# Replacements in a minibinder for ribosomal protein uL13

The target was bacterial uL13, a protein of the large ribosomal subunit. Its binding site spanned helices, strands and loops, mixing hydrophobic and aromatic side chains with many lysines and arginines.

Target sequence: MTTIERQTHKLDATDQILGRLATKIATLLRGRHKSSFVYHQDCGDAVIIANAKAIKVTGKKLAQKTYYRHSGYPGNLKEITLETMLEKHPDRVITLAVRNMLPKNRLRQHWMKRLTFKNDSNG

Starting binder, a helical design of 93 residues: DKENELQTNIFIFFVMLEKTKDEKIVKEVIGFLDELYKYADKEDFEFLREEAEEFKKENPKSAKLFQEIIEHLDKIIREFDEREREEREREQQ

The two are predicted to dock like this:
């Protein structure tokens, strides 16, 4: 009998560096921290992120570098878009970073469904 | 990683489309999707389709523009489904 026990981890994004937090989330979602980890079985945990808007982004060059290669759009739009991303879509910034750190397999979509965000802004 | 870079660009352009409502951005996104098709698999496009649906829901004024992107994503996903069907038939022989 193989029973997968899933835990829920609550993490606070306040003042956390995006890349470091994303790595921790990916490890928890995958279940790689568990002694029972097997690569073909979804043994990952759930993760709830609080205060996503307070995340620290030190990798601004990654976002800039990526869309500079493919964009002929006006130059200053990228800075406005990054600001908008952090203001309106901090959850998605974290989600994308985490997804990019997970192995590309059929389990990834299941892992990502266990990543959720606590809305600590009531506005 | 080229796949991750393209996916990040597509997301950034979703945000640009949300902000500007400029239909020219739809053409750019479709171009990124066609390039991504060379490197990515079906799951990546399913993820992007779900993201586009969420942007469409959040942005009634741009919904038609996001719908155009969703329709292109559906076309790509259908192409993957056809390839998967062909592979299953070959394996059964």
């Amino acid at each position: 009998m193989t029973t997968i026990e899933r835990q829920t981890h609550k993490l606070d994004a306040t003042d956390q560096i995006l890349g470091r937090l994303a790595t921790k989330i990916a490890t928890l979602l995958r279940g790689r921290h568990k002694s029972s980890f097997v690569y073909h079985q979804d043994c990952g945990d759930a993760v709830i992120i609080a205060n996503a808007k307070a995340i620290k982004v030190t990798g601004k060059k990654l976002a800039q570098k990526t869309y500079y290669r493919h964009s002929g759009y006006p130059g200053n739009l990228k800075e406005i878009t990054l600001e908008t991303m952090l203001e309106k879509h901090p959850d998605r910034v974290i989600t994308l970073a985490v997804r990019n750190m997970l192995p590309k397999n059929r389990l990834r979509q299941h892992w990502m469904k266990r990543l959720t965000f606590k809305n600590d802004s009531n506005g | 990683d080229k796949e991750n870079e393209l996916q990040t660009n597509i997301f950034i352009f979703f945000v640009m489309l949300e902000k500007t409502k400029d239909e020219k951005i739809v053409k750019e996104v479709i171009g990124f999707l066609d390039e991504l098709y060379k490197y990515a698999d079906k799951e990546d496009f399913e993820f992007l389709r779900e993201e586009a649906e969420e942007f469409k829901k959040e942005n009634p004024k741009s919904a038609k523009l996001f719908q155009e992107i969703i329709e292109h994503l559906d076309k790509i996903i259908r192409e993957f489904d056809e390839r998967e069907r062909e592979e299953r038939e070959r394996e059964q022989q």

The structures were predictions, and the binding outcomes were computed from them rather than measured. Each round modified the best design so far, called the parent, which stayed the same unless a variant improved on it.

## Round 1: p.Glu5Gly and p.Phe47Met

Due to p.Glu5Gly and p.Phe47Met, the predicted interaction was undermined. In the parent, Glu5 of helix 1 formed a salt bridge with target Arg69, and Phe47 of helix 3 lay against target Arg99. The variant could not be placed reliably. Glycine removes the charge and tends to destabilize helices, while methionine lacks a flat ring, so either could have contributed.

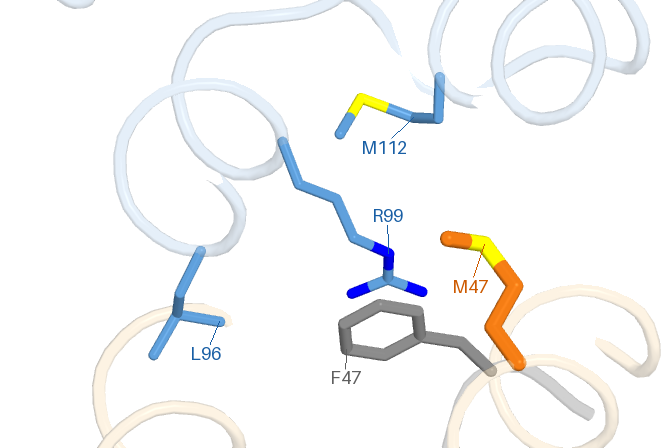
The p.Phe47Met replacement near target Leu96, Arg99 and Met112, with the old side chain gray, the new one orange and target residues blue. Here and below, any dashes link polar atoms that lie close in one sampled model; only those that persist from model to model count as bonds in the text.

## Round 2: p.Glu18Asn and p.Asp41Ser

The complex with the p.Glu18Asn and p.Asp41Ser variant was predicted to be far weaker than the parent's. Binder Glu18, in helix 1, had hydrogen-bonded to target His89 and rested against it, whereas Asp41, in a binder loop, had no consistent partner. No dependable binding arrangement emerged. The shorter asparagine may have fallen short of the histidine, though the loop change could also have mattered.

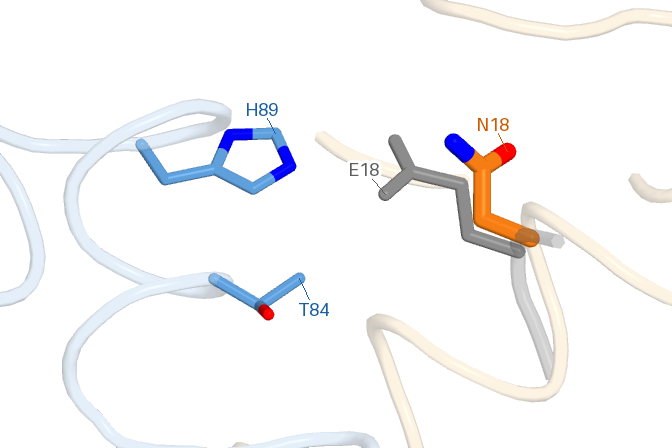
The p.Glu18Asn replacement near target Thr84 and His89.

## Round 3: p.Asn4Ser and p.Asp44Phe

Consider p.Asn4Ser and p.Asp44Phe, which together worsened predicted binding. Serine kept helix 1's contact with target Asn100. In helix 3, however, Asp44 had formed salt bridges with target Arg99, Lys104 and Arg108, and phenylalanine only grazed Arg99. The binder shifted, with its Glu3 taking up the arginines while its Ile12 and Val15 left target Met85. Removing an acid from this positive cluster was the likelier cause.

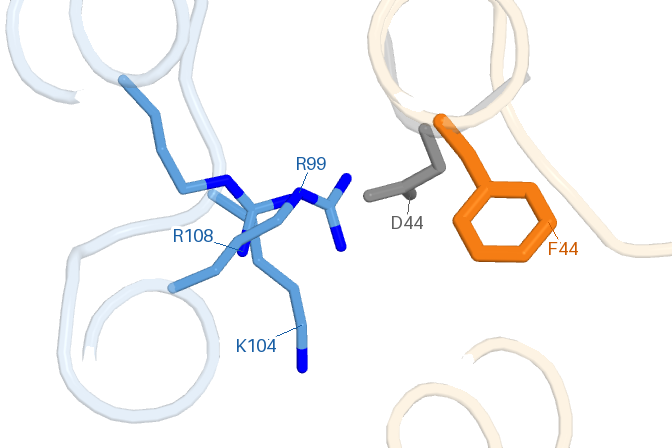
The p.Asp44Phe replacement near target Arg99, Lys104 and Arg108.

## Round 4: p.Thr8Met and p.Ile12Ala

The modeled complex suggested that p.Thr8Met with p.Ile12Ala tightened binding. Both positions lay in helix 1. Thr8 had only brushed target Leu96 and Asn100, but methionine nestled against target Tyr67, Met85 and Leu96. Alanine kept Ile12's contact with Met85 and added Tyr67. Binder Phe13 also gained target Tyr68 and Arg69, while binder Ile25 left target Tyr73.

A longer hydrophobic side chain a turn away from a smaller one may have fitted this surface better, although neither replacement was tested alone. This variant became the parent.

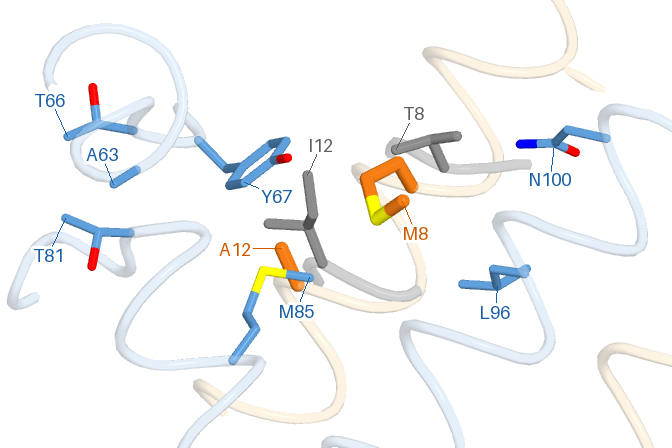
The p.Ile12Ala and p.Thr8Met replacements near target Tyr67, Met85, Leu96 and Asn100.

## Round 5: p.Asn9Asp

Binding was evaluated for p.Asn9Asp, which hurt it in the prediction. Asn9, in helix 1, had scarcely reached target Tyr67. Aspartate formed a salt bridge with target Arg69, but binder Glu28 lost its own bridge to that arginine and its hydrogen bond to the backbone of target His70. The new pairing apparently came at the expense of existing ones.

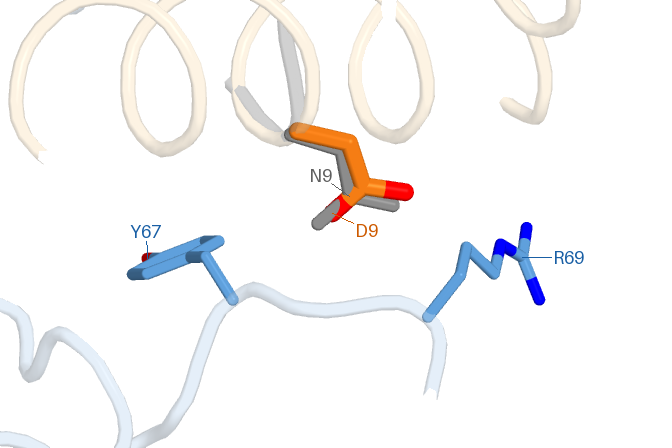
The p.Asn9Asp replacement near target Tyr67 and Arg69.

## Round 6: p.Ala12Lys

For the binder on its target, p.Ala12Lys was predicted to reduce affinity greatly. Alanine had sat against target Tyr67 and Met85. Lysine hydrogen-bonded to target Thr66 and touched Ile80 and Met85, but the binder moved, and its Met8 lost Tyr67 and Met85. A long, charged side chain probably could not fit without displacing the helix.

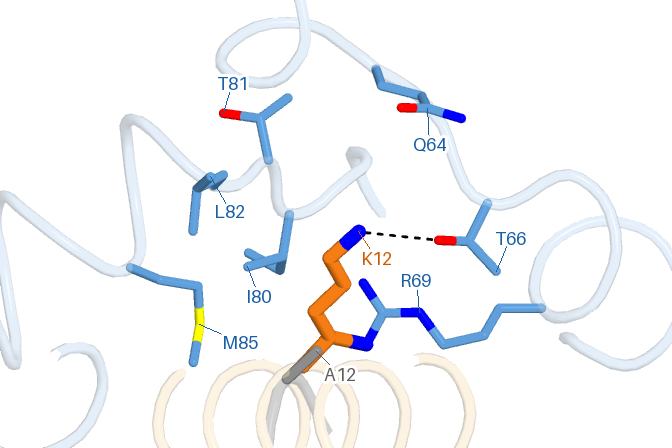
The p.Ala12Lys replacement near target Thr66, Ile80 and Met85.

## Round 7: p.Glu3Asp and p.Glu50Lys

With p.Glu3Asp and p.Glu50Lys, the predicted interaction was essentially undisturbed. Near the start of helix 1, aspartate preserved Glu3's salt bridge to target Lys104, suggesting that either acid could reach it. Binder position 50, in helix 3, had no lasting target contact with either charge. Neither replacement was kept.

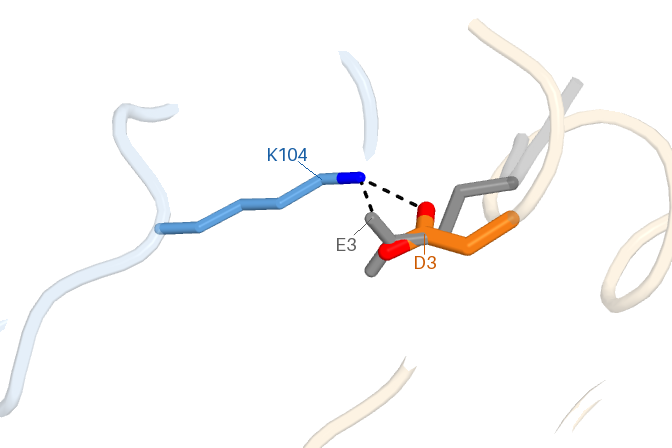
The p.Glu3Asp replacement near target Lys104.

## Round 8: p.Phe32Leu and p.Phe47Asp

The p.Phe32Leu and p.Phe47Asp variant was predicted to bind far less tightly than the parent. Phe32, in helix 2, had touched target His70, and binder Phe47 had covered target Thr95, Leu96 and Arg99. The variant's placement was uncertain. Despite the nearby arginine, aspartate was probably a poor match for that partly hydrophobic patch, but its effect could not be separated from the leucine's.

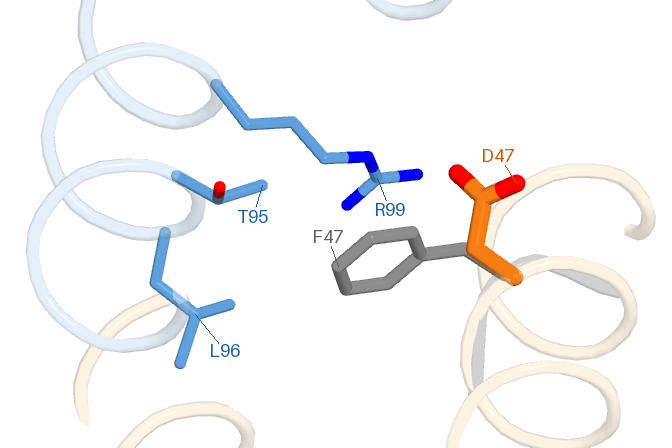
The p.Phe47Asp replacement, overlaid on the parent's pose, near target Thr95, Leu96 and Arg99.

## Round 9: p.Glu58Arg

Consider p.Glu58Arg, which left predicted binding about the same. Glu58, in helix 3, had formed a salt bridge with target Arg92. Arginine brought a like charge close to Arg92, yet lay against it, hydrogen-bonded to target His89 and paired with target Asp91. These contacts may have offset the lost bridge and some lost packing along helix 1. The parent was retained.

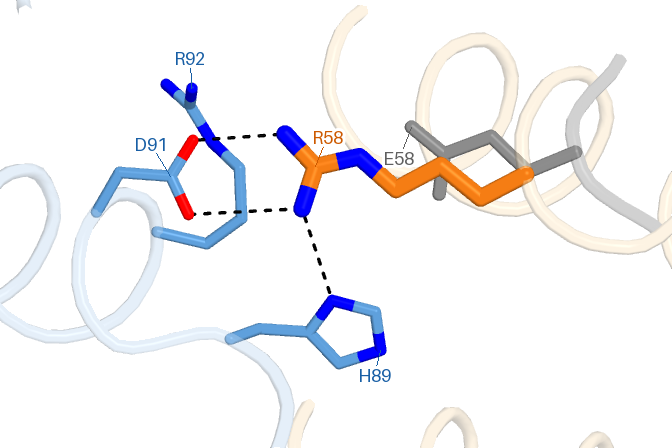
The p.Glu58Arg replacement near target His89, Asp91 and Arg92.

## Round 10: p.Ile25Phe

The model suggested that p.Ile25Phe loosened binding. Ile25, in helix 2, had just skimmed target Leu77, and phenylalanine reached target Tyr73. Meanwhile, binder Phe13 lost target Tyr68, and binder Glu28 lost target Arg69. Accommodating the bulkier ring seemed to cost more nearby than it gained.

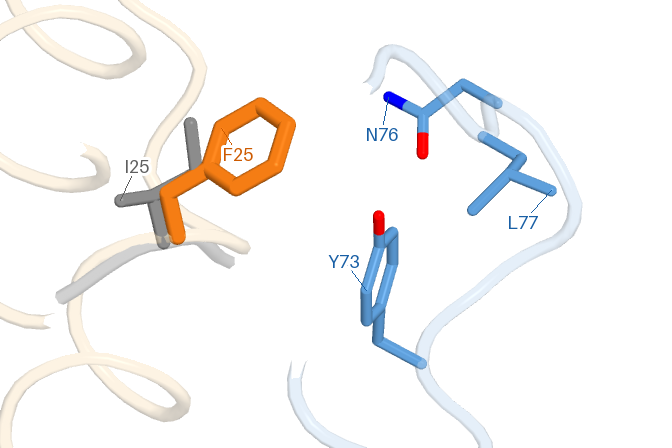
The p.Ile25Phe replacement near target Tyr73, Asn76 and Leu77.

## Round 11: p.Phe47Leu and p.Glu50Met

Binding was evaluated for p.Phe47Leu with p.Glu50Met, which hurt it badly in the prediction. No trustworthy complex was obtained. Binder Glu50 had no regular target partner and had tolerated lysine, so suspicion fell on the loss of Phe47 from target Thr95, Leu96 and Arg99. With leucine, as with methionine earlier, hydrophobicity may not have been enough without the ring, though position 47 was never changed alone.

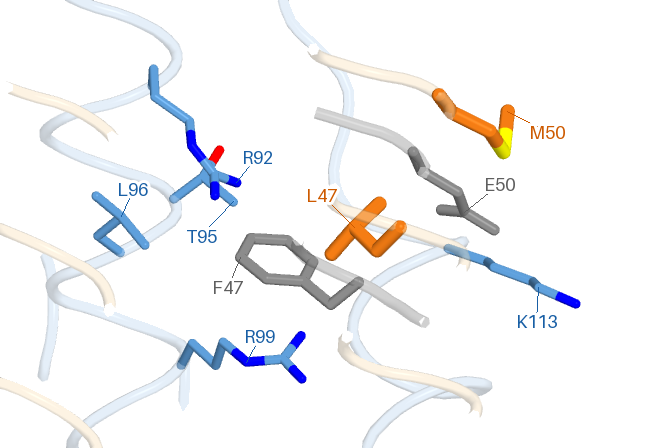
The p.Phe47Leu and p.Glu50Met replacements near target Arg92, Thr95, Leu96 and Arg99.

## Round 12: p.Ala12Leu and p.Glu50Lys

In the modeled complex, p.Ala12Leu with p.Glu50Lys was a strongly affinity-reducing change. Leucine met target Tyr73 instead of Tyr67 and Met85, and the binder was repositioned, separating its Glu3 from target Lys104 and its Asn4 from target Asn100. Binder Lys50 again stayed clear of the target. Since it had seemed harmless in round 7, bulk at position 12 was the more plausible problem, even without a charge.

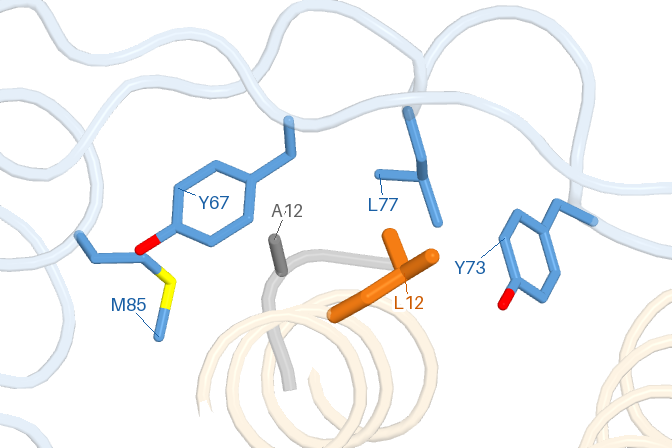
The p.Ala12Leu replacement near target Tyr67, Tyr73, Leu77 and Met85.

## Round 13: p.Glu58Lys

Due to p.Glu58Lys, the predicted interaction was weakened. Lysine gave up the salt bridge to target Arg92 and found no stable partner, and binder Phe55 also lost Arg92. Arginine's broad, flat guanidinium group had made substitute contacts here, which may explain why the same charge reversal was tolerated in round 9.

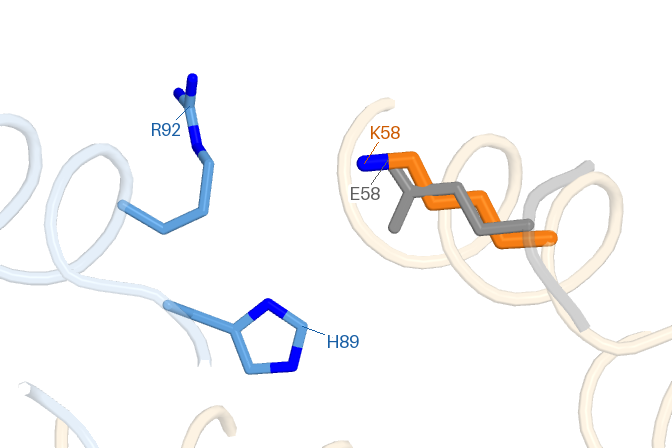
The p.Glu58Lys replacement near target His89 and Arg92.

## Round 14: p.Phe11Tyr and p.Phe55Ile

The p.Phe11Tyr and p.Phe55Ile variant was expected to bind much less tightly than the parent. Phe11, in helix 1, had been surrounded by target Met85, His89, Arg92, Val93 and Leu96, while Phe55, in helix 3, leaned on His89 and Arg92. The prediction settled on no convincing arrangement. Burying tyrosine's hydroxyl, losing the ring at position 55, or both could have been responsible.

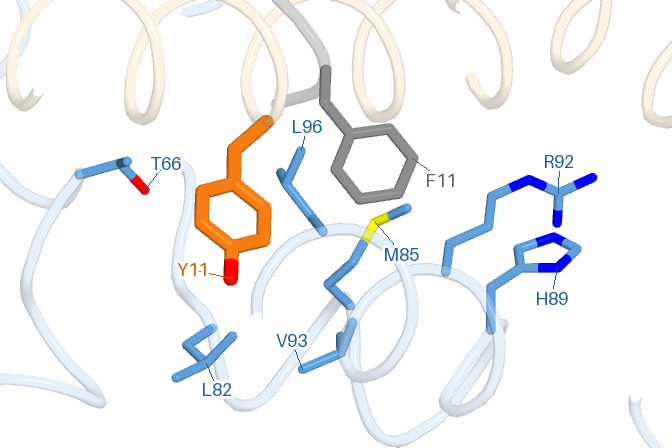
The p.Phe11Tyr replacement near target Met85, His89, Arg92, Val93 and Leu96.

## Round 15: p.Phe13Arg

Consider p.Phe13Arg, which improved predicted binding. Phe13, in helix 1, had rested on target Tyr67, Tyr68 and Arg69. Arginine kept the Tyr68 contact and hydrogen-bonded to the backbone of Tyr67. Binder Met16 gained Tyr68, and binder Ala12 moved from target Met85 to Ile80, although binder Gln7 lost its hydrogen bond to target Arg99.

Arginine probably suited this target strand because it could both lie along a ring and donate a hydrogen bond. This variant became the parent.

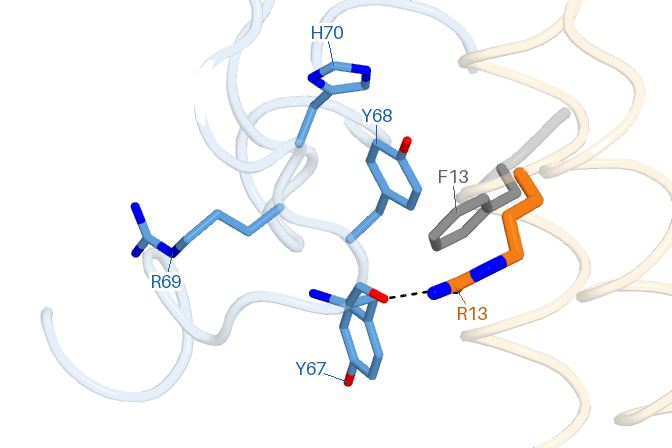
The p.Phe13Arg replacement near target Tyr67, Tyr68, Arg69 and His70.

## Round 16: p.Ala12Lys and p.Glu51Arg

The modeled complex suggested that p.Ala12Lys with p.Glu51Arg greatly loosened binding. Lysine traded alanine's contacts with target Tyr67 and Ile80 for Met85. In helix 3, arginine forfeited Glu51's salt bridge to target Arg92 and gained nothing lasting. The binder shifted, pulling its Met8 and Arg13 away from Tyr67. Lysine alone had been very damaging in round 6, so the cost of Arg51 remained unclear.

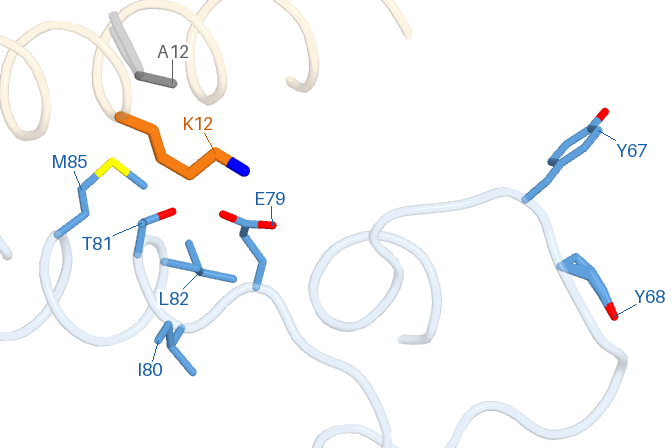
The p.Ala12Lys replacement near target Tyr67, Tyr68, Ile80 and Met85.

## Round 17: p.Asn9Glu and p.Glu54Leu

Binding was evaluated for p.Asn9Glu with p.Glu54Leu, which lowered predicted affinity. Binder Glu9 lay against target Tyr67, which asparagine had hardly reached, and position 54, in helix 3, only grazed target Arg92 before and after. These contacts did not explain the decline.

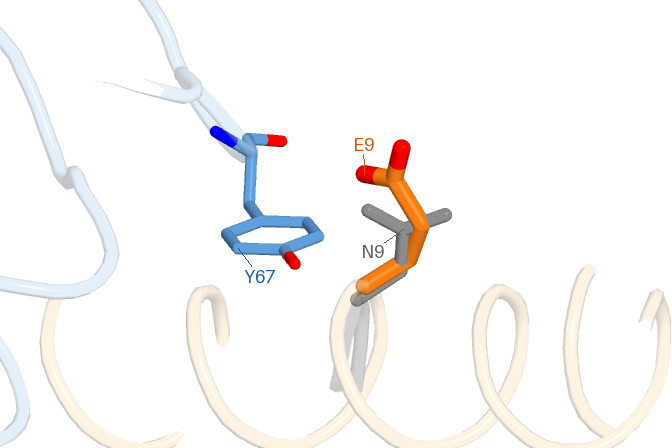
The p.Asn9Glu replacement near target Tyr67.

## The final design

The best design came from round 15 and carried p.Thr8Met, p.Ile12Ala and p.Phe13Arg. It was predicted to bind far better than the starting design, with a confidently modeled interface.

Final sequence: DKENELQMNIFARFVMLEKTKDEKIVKEVIGFLDELYKYADKEDFEFLREEAEEFKKENPKSAKLFQEIIEHLDKIIREFDEREREEREREQQ

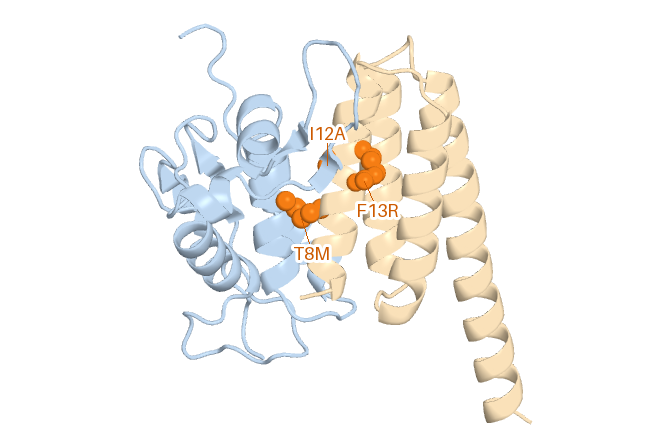
The final complex, with the target pale blue, the binder pale orange and side chains that differ from the start as orange spheres.

## What the target wanted from a binder

Along helix 1, the predictions favored hydrophobic Met8 and Phe11 around target Met85, a small alanine at position 12, and Arg13 against target Tyr67 and Tyr68. Binder Glu18 supplied a hydrogen bond to target His89.

Along helix 3, they favored keeping aromatic Phe47 over target Thr95, Leu96 and Arg99, and Phe55 against target His89 and Arg92, although these rings, like Phe11 and Glu18, were only replaced in pairs of edits. Binder acids met the target's positive residues: Glu43 and Asp44 at Arg99 and Arg108, Glu3 and Asp44 at Lys104, and Glu51 and Glu58 at Arg92.

The predictions disfavored lysine or leucine at binder position 12, acids at 9, phenylalanine at 25 or 44, and lysine at 58, where arginine was tolerated. They favored preserving the existing fit, since a new contact often coincided with the loss of others nearby.